# Designing a minibinder for an FDX-ACB domain

The target is the FDX-ACB domain of the phenylalanine--tRNA ligase beta subunit from Bifidobacterium longum: STFPPVKQDLAFTVDETVTAGQLENVIRKAAGANLESIELFDVFTGEQVGEGKKSLAYAVVFRSPSKTLSAEDSDAIRKAIVAEAAEIGAQLR

The starting design is a 65-residue minibinder: MSLEEIERELYRLKMAYANALENIFRARKELGGRFAEELDELDEEAYKRYLAVARANRDVKKALQ

The site spans target strands bearing Asp9, Ala11, Glu39, Phe41, Asp42 and Phe44, with helical Glu47 and Gln48 and loop residue Arg93 alongside. Binder helix 2 lies across the strands, while helix 1 mainly meets the target's Gly46 to Gln48.

All structures and outcomes here are computed, so experiments might show something different. Each round mutates the best design so far, and its mutations carry forward only if predicted binding improves.

## The target's helical edge and neighboring strands

Round 1. Do Phe25 to Lys and Tyr50 to Asn make this a better binder?

Result: No, a far worse one is predicted. On helix 1, Lys25 gives up the ring's packing against target Glu47 and Gln48. On helix 2, Asn50 leaves target Asp42 and Phe44, hydrogen bonding instead to target Ser55 and the Arg93 backbone. The binder sits differently, perhaps because both polar replacements sacrifice nonpolar packing.

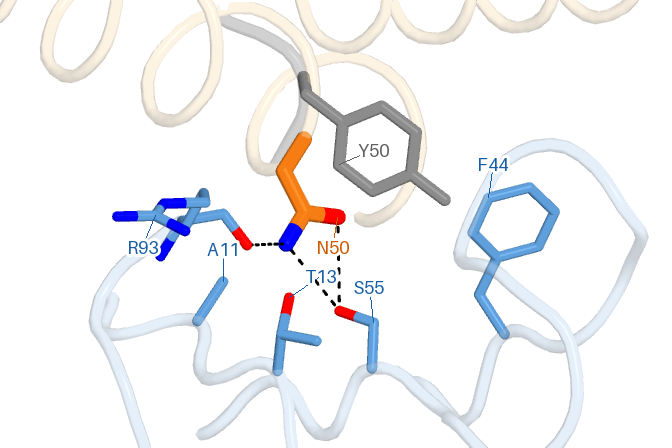
Tyr50 to Asn near target Phe44, Ser55 and Arg93, with the old binder overlaid on the new pose, the old side chain gray, the new orange and target residues blue. The close-ups each come from a single predicted structure, whose polar contacts are dashed; the discussion ignores those that don't recur across predictions.

Round 2. Are Ala18 to Gly and Tyr47 to Phe likely to make the binder stickier?

Result: Yes, it is predicted to be stickier, and both mutations stay. Binder position 18 only grazes target Phe44 either way. Phe47, on helix 2, still leans on target Arg93 and adds target Ala11, which binder Leu51 now also reaches, although binder Asp43 loses its hydrogen bond to target Gln48. Dropping the hydroxyl may suit this nonpolar spot, but neither mutation is tested alone.

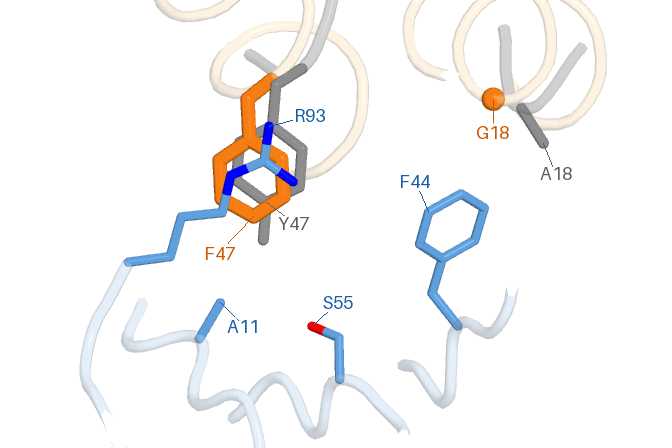
Tyr47 to Phe and Ala18 to Gly, with target Ala11, Phe44 and Arg93.

Round 3. Would Asp43 to Asn and Phe47 to Ile change how the binder holds the target?

Result: Yes, modelled binding is weaker. Neutral Asn43, on helix 2, loses the salt bridge to target Arg93. Ile47 still touches that arginine but, lacking the ring, no longer reaches target Ala11.

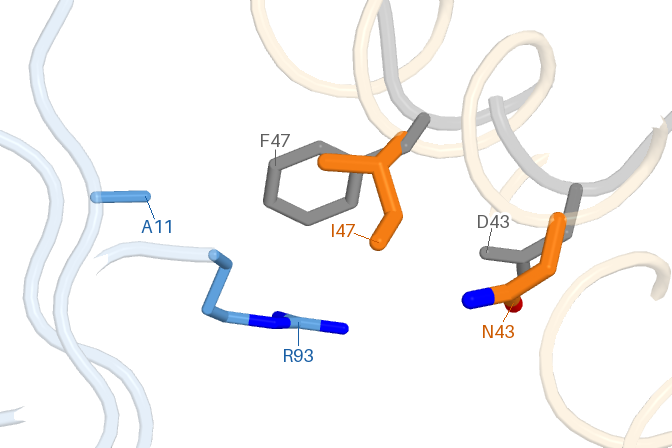
Phe47 to Ile and Asp43 to Asn, with target Ala11 and Arg93.

Round 4. How does the variant with Phe25 to Trp and Lys29 to Glu compare with the best design so far?

Result: Its predicted affinity falls short. Trp25 covers target Glu47 and Gln48 as phenylalanine does, but Glu29 loses lysine's salt bridge to target Glu47. Placing one acid near another may be the cost.

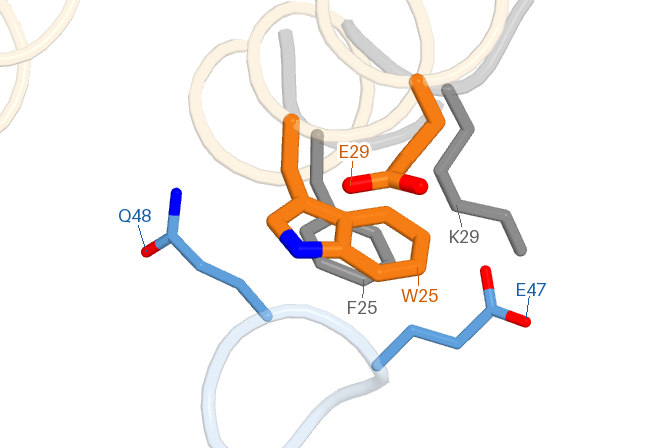
Phe25 to Trp and Lys29 to Glu, with target Glu47 and Gln48.

Round 5. Do Asp43 to Ala and Arg58 to Met improve the binder?

Result: No, it is predicted to be far worse. The mutations remove the helix 2 charges that pair with target Arg93 and Glu39, respectively. The variant cannot be placed reliably, so its new contacts are unknown.

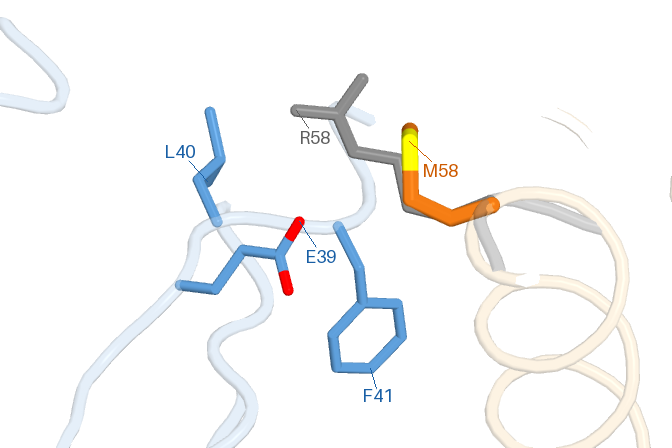
Arg58 to Met, overlaid on the earlier pose, with target Glu39, Leu40 and Phe41.

Round 6. Are Phe25 to Leu and Arg55 to Val likely to make the binder stickier?

Result: No, it is expected to be far less sticky. Leu25 keeps the ring's partners. Val55, on helix 2, touches target Asp9 and Phe41 but cannot form arginine's salt bridge to Asp9, which passes to binder Arg58. Binder Glu22 also loses its hold on target Gly46 and the Glu47 backbone, so the damage may involve both helices.

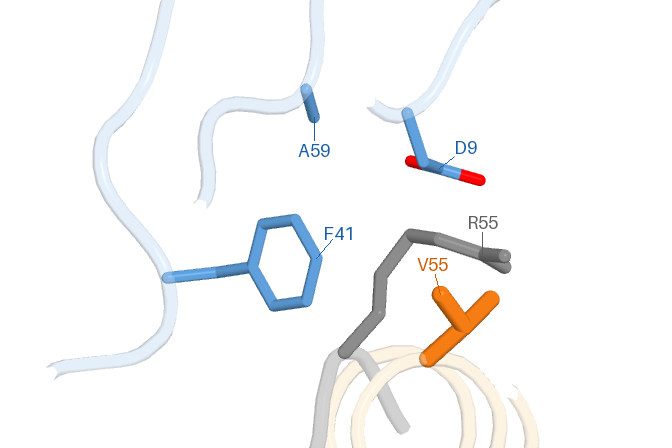
Arg55 to Val, with target Asp9, Phe41 and Ala59.

Round 7. Would Lys14 to Ser and Phe25 to Glu leave the design binding any differently?

Result: Yes, far more weakly in the prediction. Ser14, on helix 1, loses the salt bridge to target Asp42. Glu25 still lies against target Glu47 and Gln48. Both mutations make the binder more negative, which probably suits this acidic surface poorly.

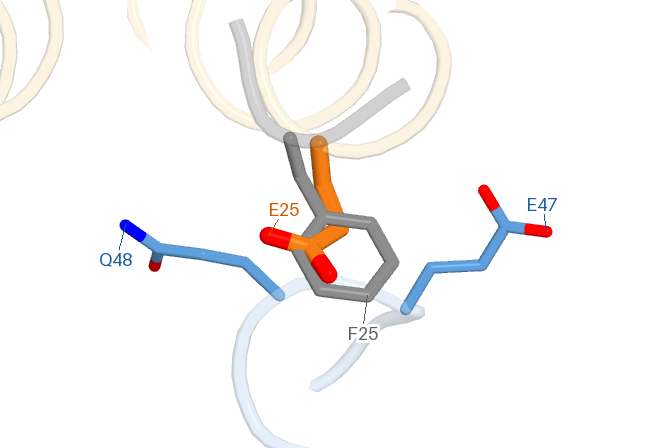
Phe25 to Glu, with target Glu47 and Gln48.

## Around the target's Phe41 and Phe44

Round 8. How does affinity with Glu22 to Ala and Ala54 to Ile compare with the best design so far?

Result: Predicted affinity falls far short. Ala22, on helix 1, lacks the carboxylate that can hydrogen bond to the backbone of target Glu47 and Gln48. Ile54, on helix 2, adds bulk where alanine fits against target Phe41 and Asp42. Either could matter, and no dependable bound structure emerges.

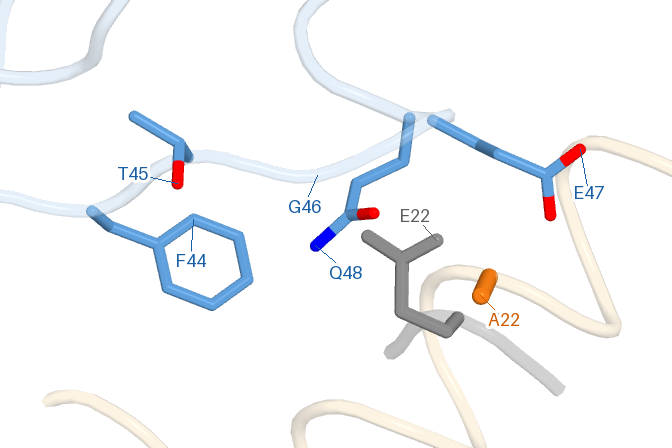
Glu22 to Ala, with target Gly46, Glu47 and Gln48.

Round 9. Do Leu51 to Met and Arg58 to His make a better binder?

Result: Yes, the prediction improves, and both mutations stay. Met51 keeps leucine's contacts with target Ala11 and Phe41 and adds target Asp9 and Ala57, perhaps because its flexible chain spreads farther over the strands. His58 trades a salt bridge to target Glu39 for a hydrogen bond and packing, while staying against target Phe41. The credit belongs to the pair.

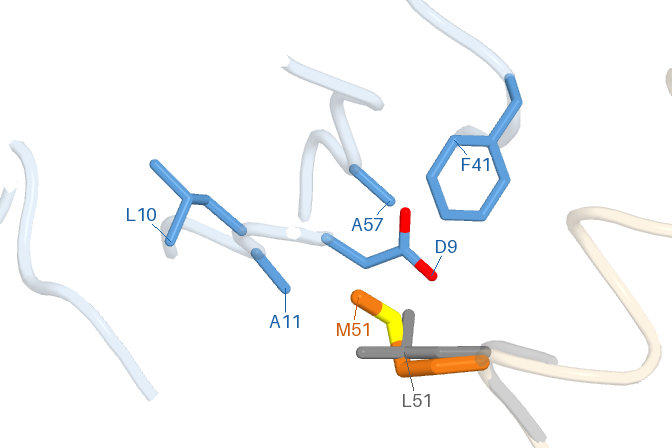
Leu51 to Met, with target Asp9, Ala11, Phe41 and Ala57.

Round 10. Are Leu21 to Tyr and Ala54 to Met likely to add stickiness?

Result: No, a large loss is predicted. On helix 1, Leu21 only brushes the target, whereas Tyr21 presses on target Phe44, Gln48 and Arg93, hydrogen bonding to the last. Met54 keeps alanine's partners. However, binder Lys14 loses its salt bridge and binder Glu22 its bond to the target Glu47 backbone, suggesting that added bulk displaces useful contacts.

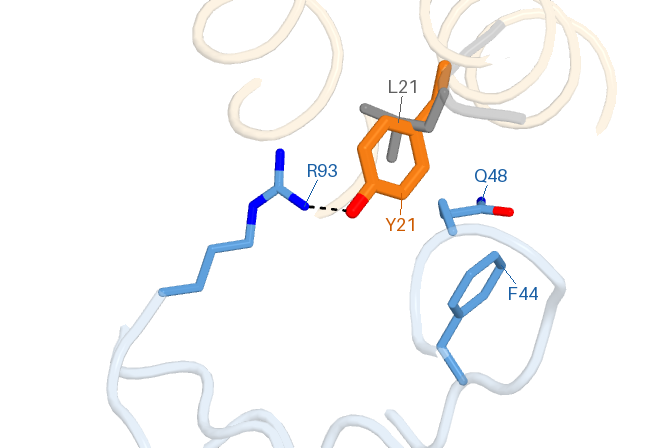
Leu21 to Tyr, with target Phe44, Gln48 and Arg93.

Round 11. Would Asp43 to Glu and Phe47 to Ile alter binding?

Result: Yes, computed binding is far weaker. Glu43 lengthens the acid that pairs with target Arg93, and Ile47 removes the ring resting on target Ala11 and Arg93. With no trustworthy placement, contacts cannot explain the size of the loss.

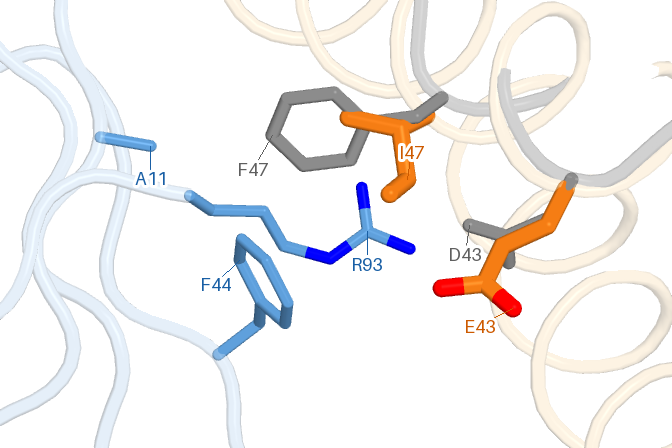
Phe47 to Ile and Asp43 to Glu, overlaid on the earlier pose, with target Ala11, Phe44 and Arg93.

Round 12. How does the variant with Tyr50 to Phe and Arg55 to Phe compare in affinity?

Result: It is predicted to match the best design so far closely, and is not kept. Phe50 loses the hydrogen bond to target Asp42 but stays on target Phe44. Phe55 loses the salt bridge to target Asp9, yet still covers target Phe41 and Ala59 and adds target Lys7. Those polar bonds seem dispensable when enough packing remains.

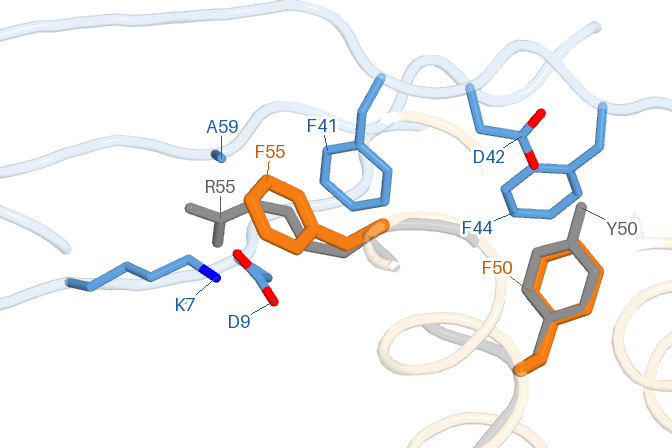
Arg55 to Phe and Tyr50 to Phe, with target Lys7, Asp9, Phe41, Asp42 and Phe44.

## The acidic flanks at target Glu39 and Glu47

Round 13. Do Arg26 to Lys and Lys62 to Asn make a better binder?

Result: No, it is predicted to be about the same, and neither stays. Lys26 only skims target Glu47, where arginine forms a salt bridge. Asn62 replaces the salt bridge to target Glu39 with a hydrogen bond. Neither bridge appears essential.

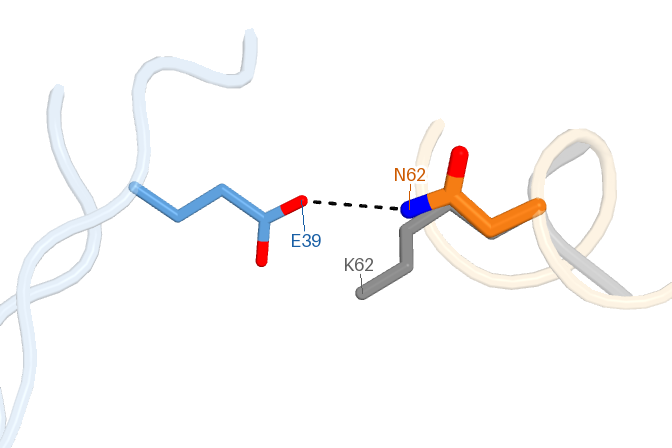
Lys62 to Asn, with target Glu39.

Round 14. Are Leu21 to Pro and Phe25 to Trp likely to make the binder stickier?

Result: No, it is predicted to be far less sticky. No reliable pose shows whether Trp25 still meets target Glu47 and Gln48. Leu21 contributes little contact, but proline lacks a backbone hydrogen bond donor and may distort helix 1.

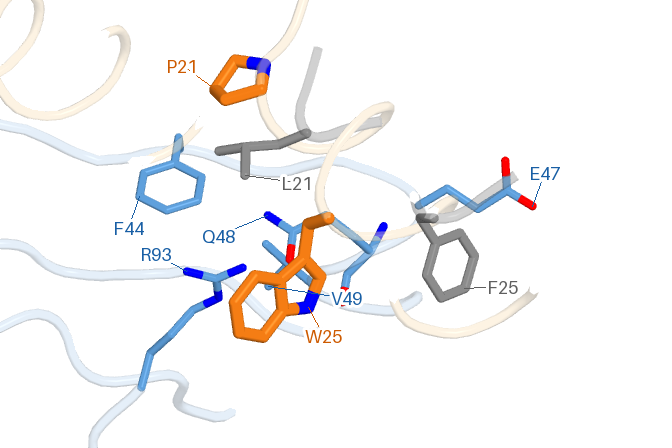
Phe25 to Trp and Leu21 to Pro, overlaid on the earlier pose, with target Glu47, Gln48 and Arg93.

Round 15. Would Glu22 to Arg and Phe47 to Ile change the binder's grip?

Result: Yes, the modelled grip is far weaker. Arg22 removes a like-charge pairing with target Glu47 but loses the hydrogen bonds to the target backbone, which may matter more. Meanwhile, Ile47 leaves target Ala11 and scarcely reaches target Arg93.

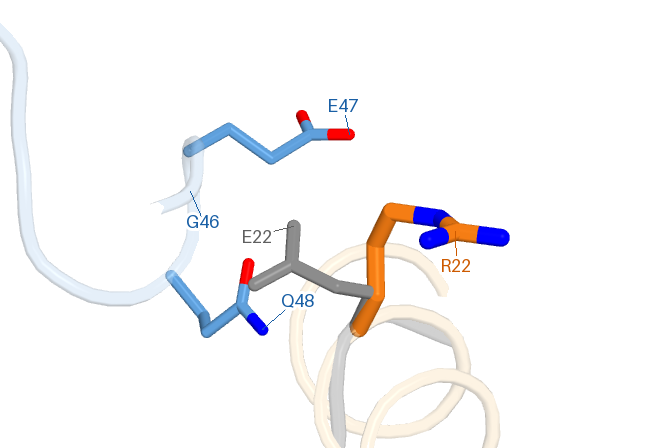
Glu22 to Arg, with target Gly46, Glu47 and Gln48.

Round 16. How does the variant with Arg26 to Tyr and Tyr50 to Ile measure up to the best design so far?

Result: Predicted affinity is about equal, so it is set aside. Tyr26 rests against target Glu47 in place of a salt bridge. Ile50 loses target Asp42 but retains target Phe44, suggesting that nonpolar contact matters more here than a ring or hydroxyl.

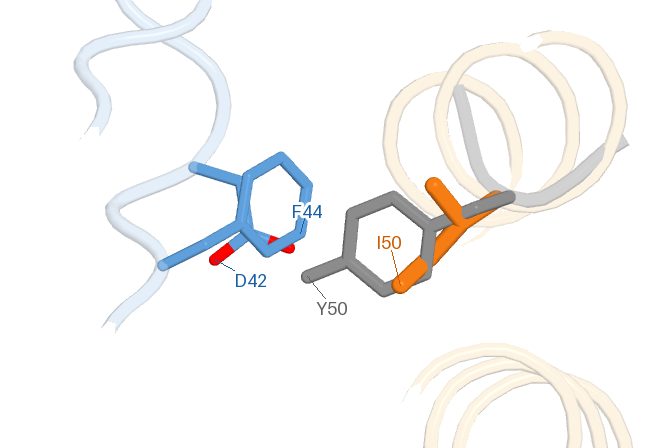
Tyr50 to Ile, with target Asp42 and Phe44.

Round 17. Do Leu21 to Pro and Phe25 to Leu improve the binder?

Result: No, the prediction is far worse. Leu25 removes the ring facing target Glu47 and Gln48, and the bound arrangement is uncertain. Proline is again a plausible cause, though it is never tested alone.

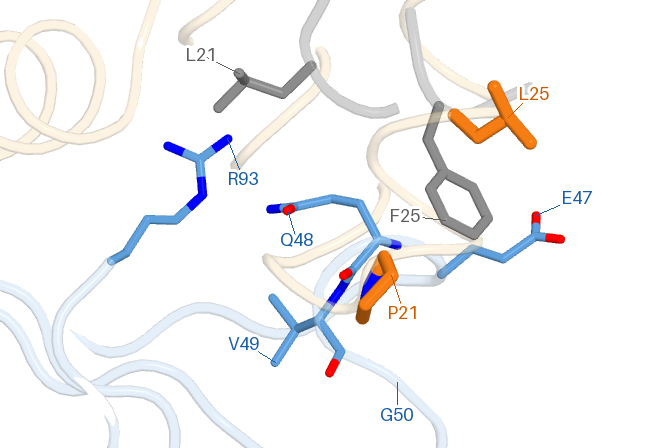
Phe25 to Leu and Leu21 to Pro, overlaid on the earlier pose, with target Glu47, Gln48 and Arg93.

Round 18. Are Arg55 to Asn and His58 to Ser likely to increase stickiness?

Result: No, a steep drop is expected. The original residues bond to target Asp9 and Glu39, respectively, and both cover target Phe41. Shorter polar side chains probably cannot supply that cover, although no convincing pose confirms this.

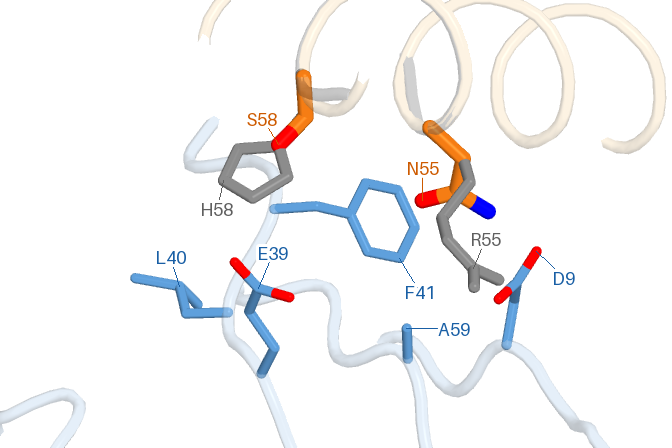
Arg55 to Asn and His58 to Ser, overlaid on the earlier pose, with target Asp9, Glu39 and Phe41.

Round 19. Would Glu22 to Asp and Phe47 to Tyr leave binding any different?

Result: Yes, it is predicted to be weaker. Asp22 preserves the hydrogen bonds to the target backbone, while Tyr47 keeps target Arg93 but loses target Ala11. As in round 2, this hints that the hydroxyl is unhelpful, though the shorter acid may contribute.

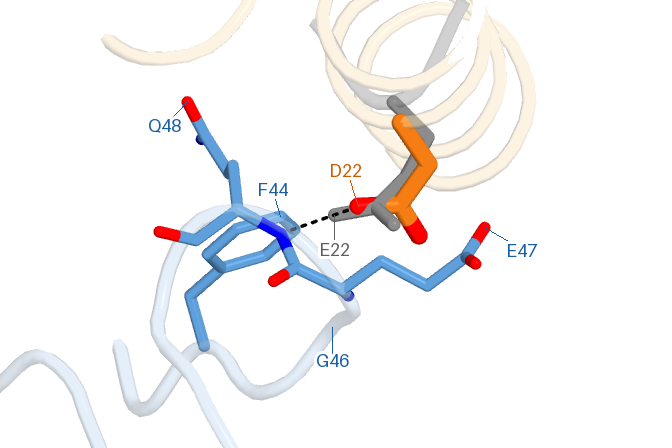
Glu22 to Asp, with target Gly46, Glu47 and Gln48.

## The whole interface

The best design overall carries Ala18 to Gly, Tyr47 to Phe, Leu51 to Met and Arg58 to His, and is predicted to bind far better than the start: MSLEEIERELYRLKMAYGNALENIFRARKELGGRFAEELDELDEEAFKRYMAVARANHDVKKALQ

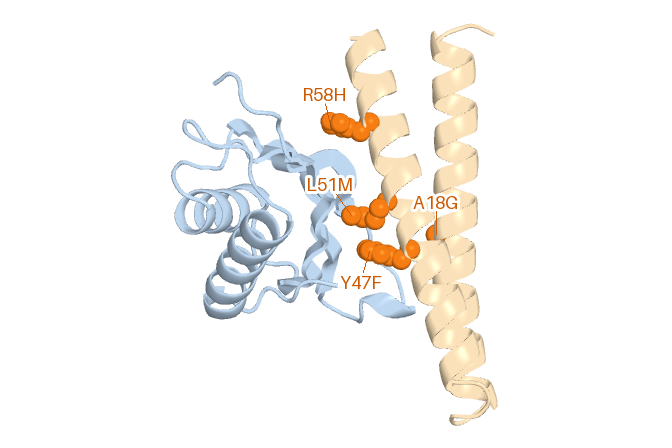
The final complex, with the target pale blue, the binder pale orange and side chains that differ from the start as orange spheres.

Because mutations come in pairs, preferences at single positions are inferences. On binder helix 2, the predictions favor broad packing across the strands: Phe47 on target Ala11 and Arg93, flexible Met51 on target Ala11, Phe41 and Ala57, and a nonpolar side chain at 50 on target Phe44. Around target Phe41, they favor small Ala54, a large residue such as Arg or Phe at 55, and His58, which also bonds to target Glu39.

Among polar contacts, they favor binder Asp43 opposite target Arg93, binder Lys14 and Lys29 facing target acids, and binder Glu22 bonded to the target backbone, with binder Phe25 packed alongside. Binder positions 26 and 62 tolerate the changes tried. The predictions argue against proline in helix 1, added bulk at binder positions 21 and 54 together, new acids near target Glu47, and short side chains at binder positions 55 and 58.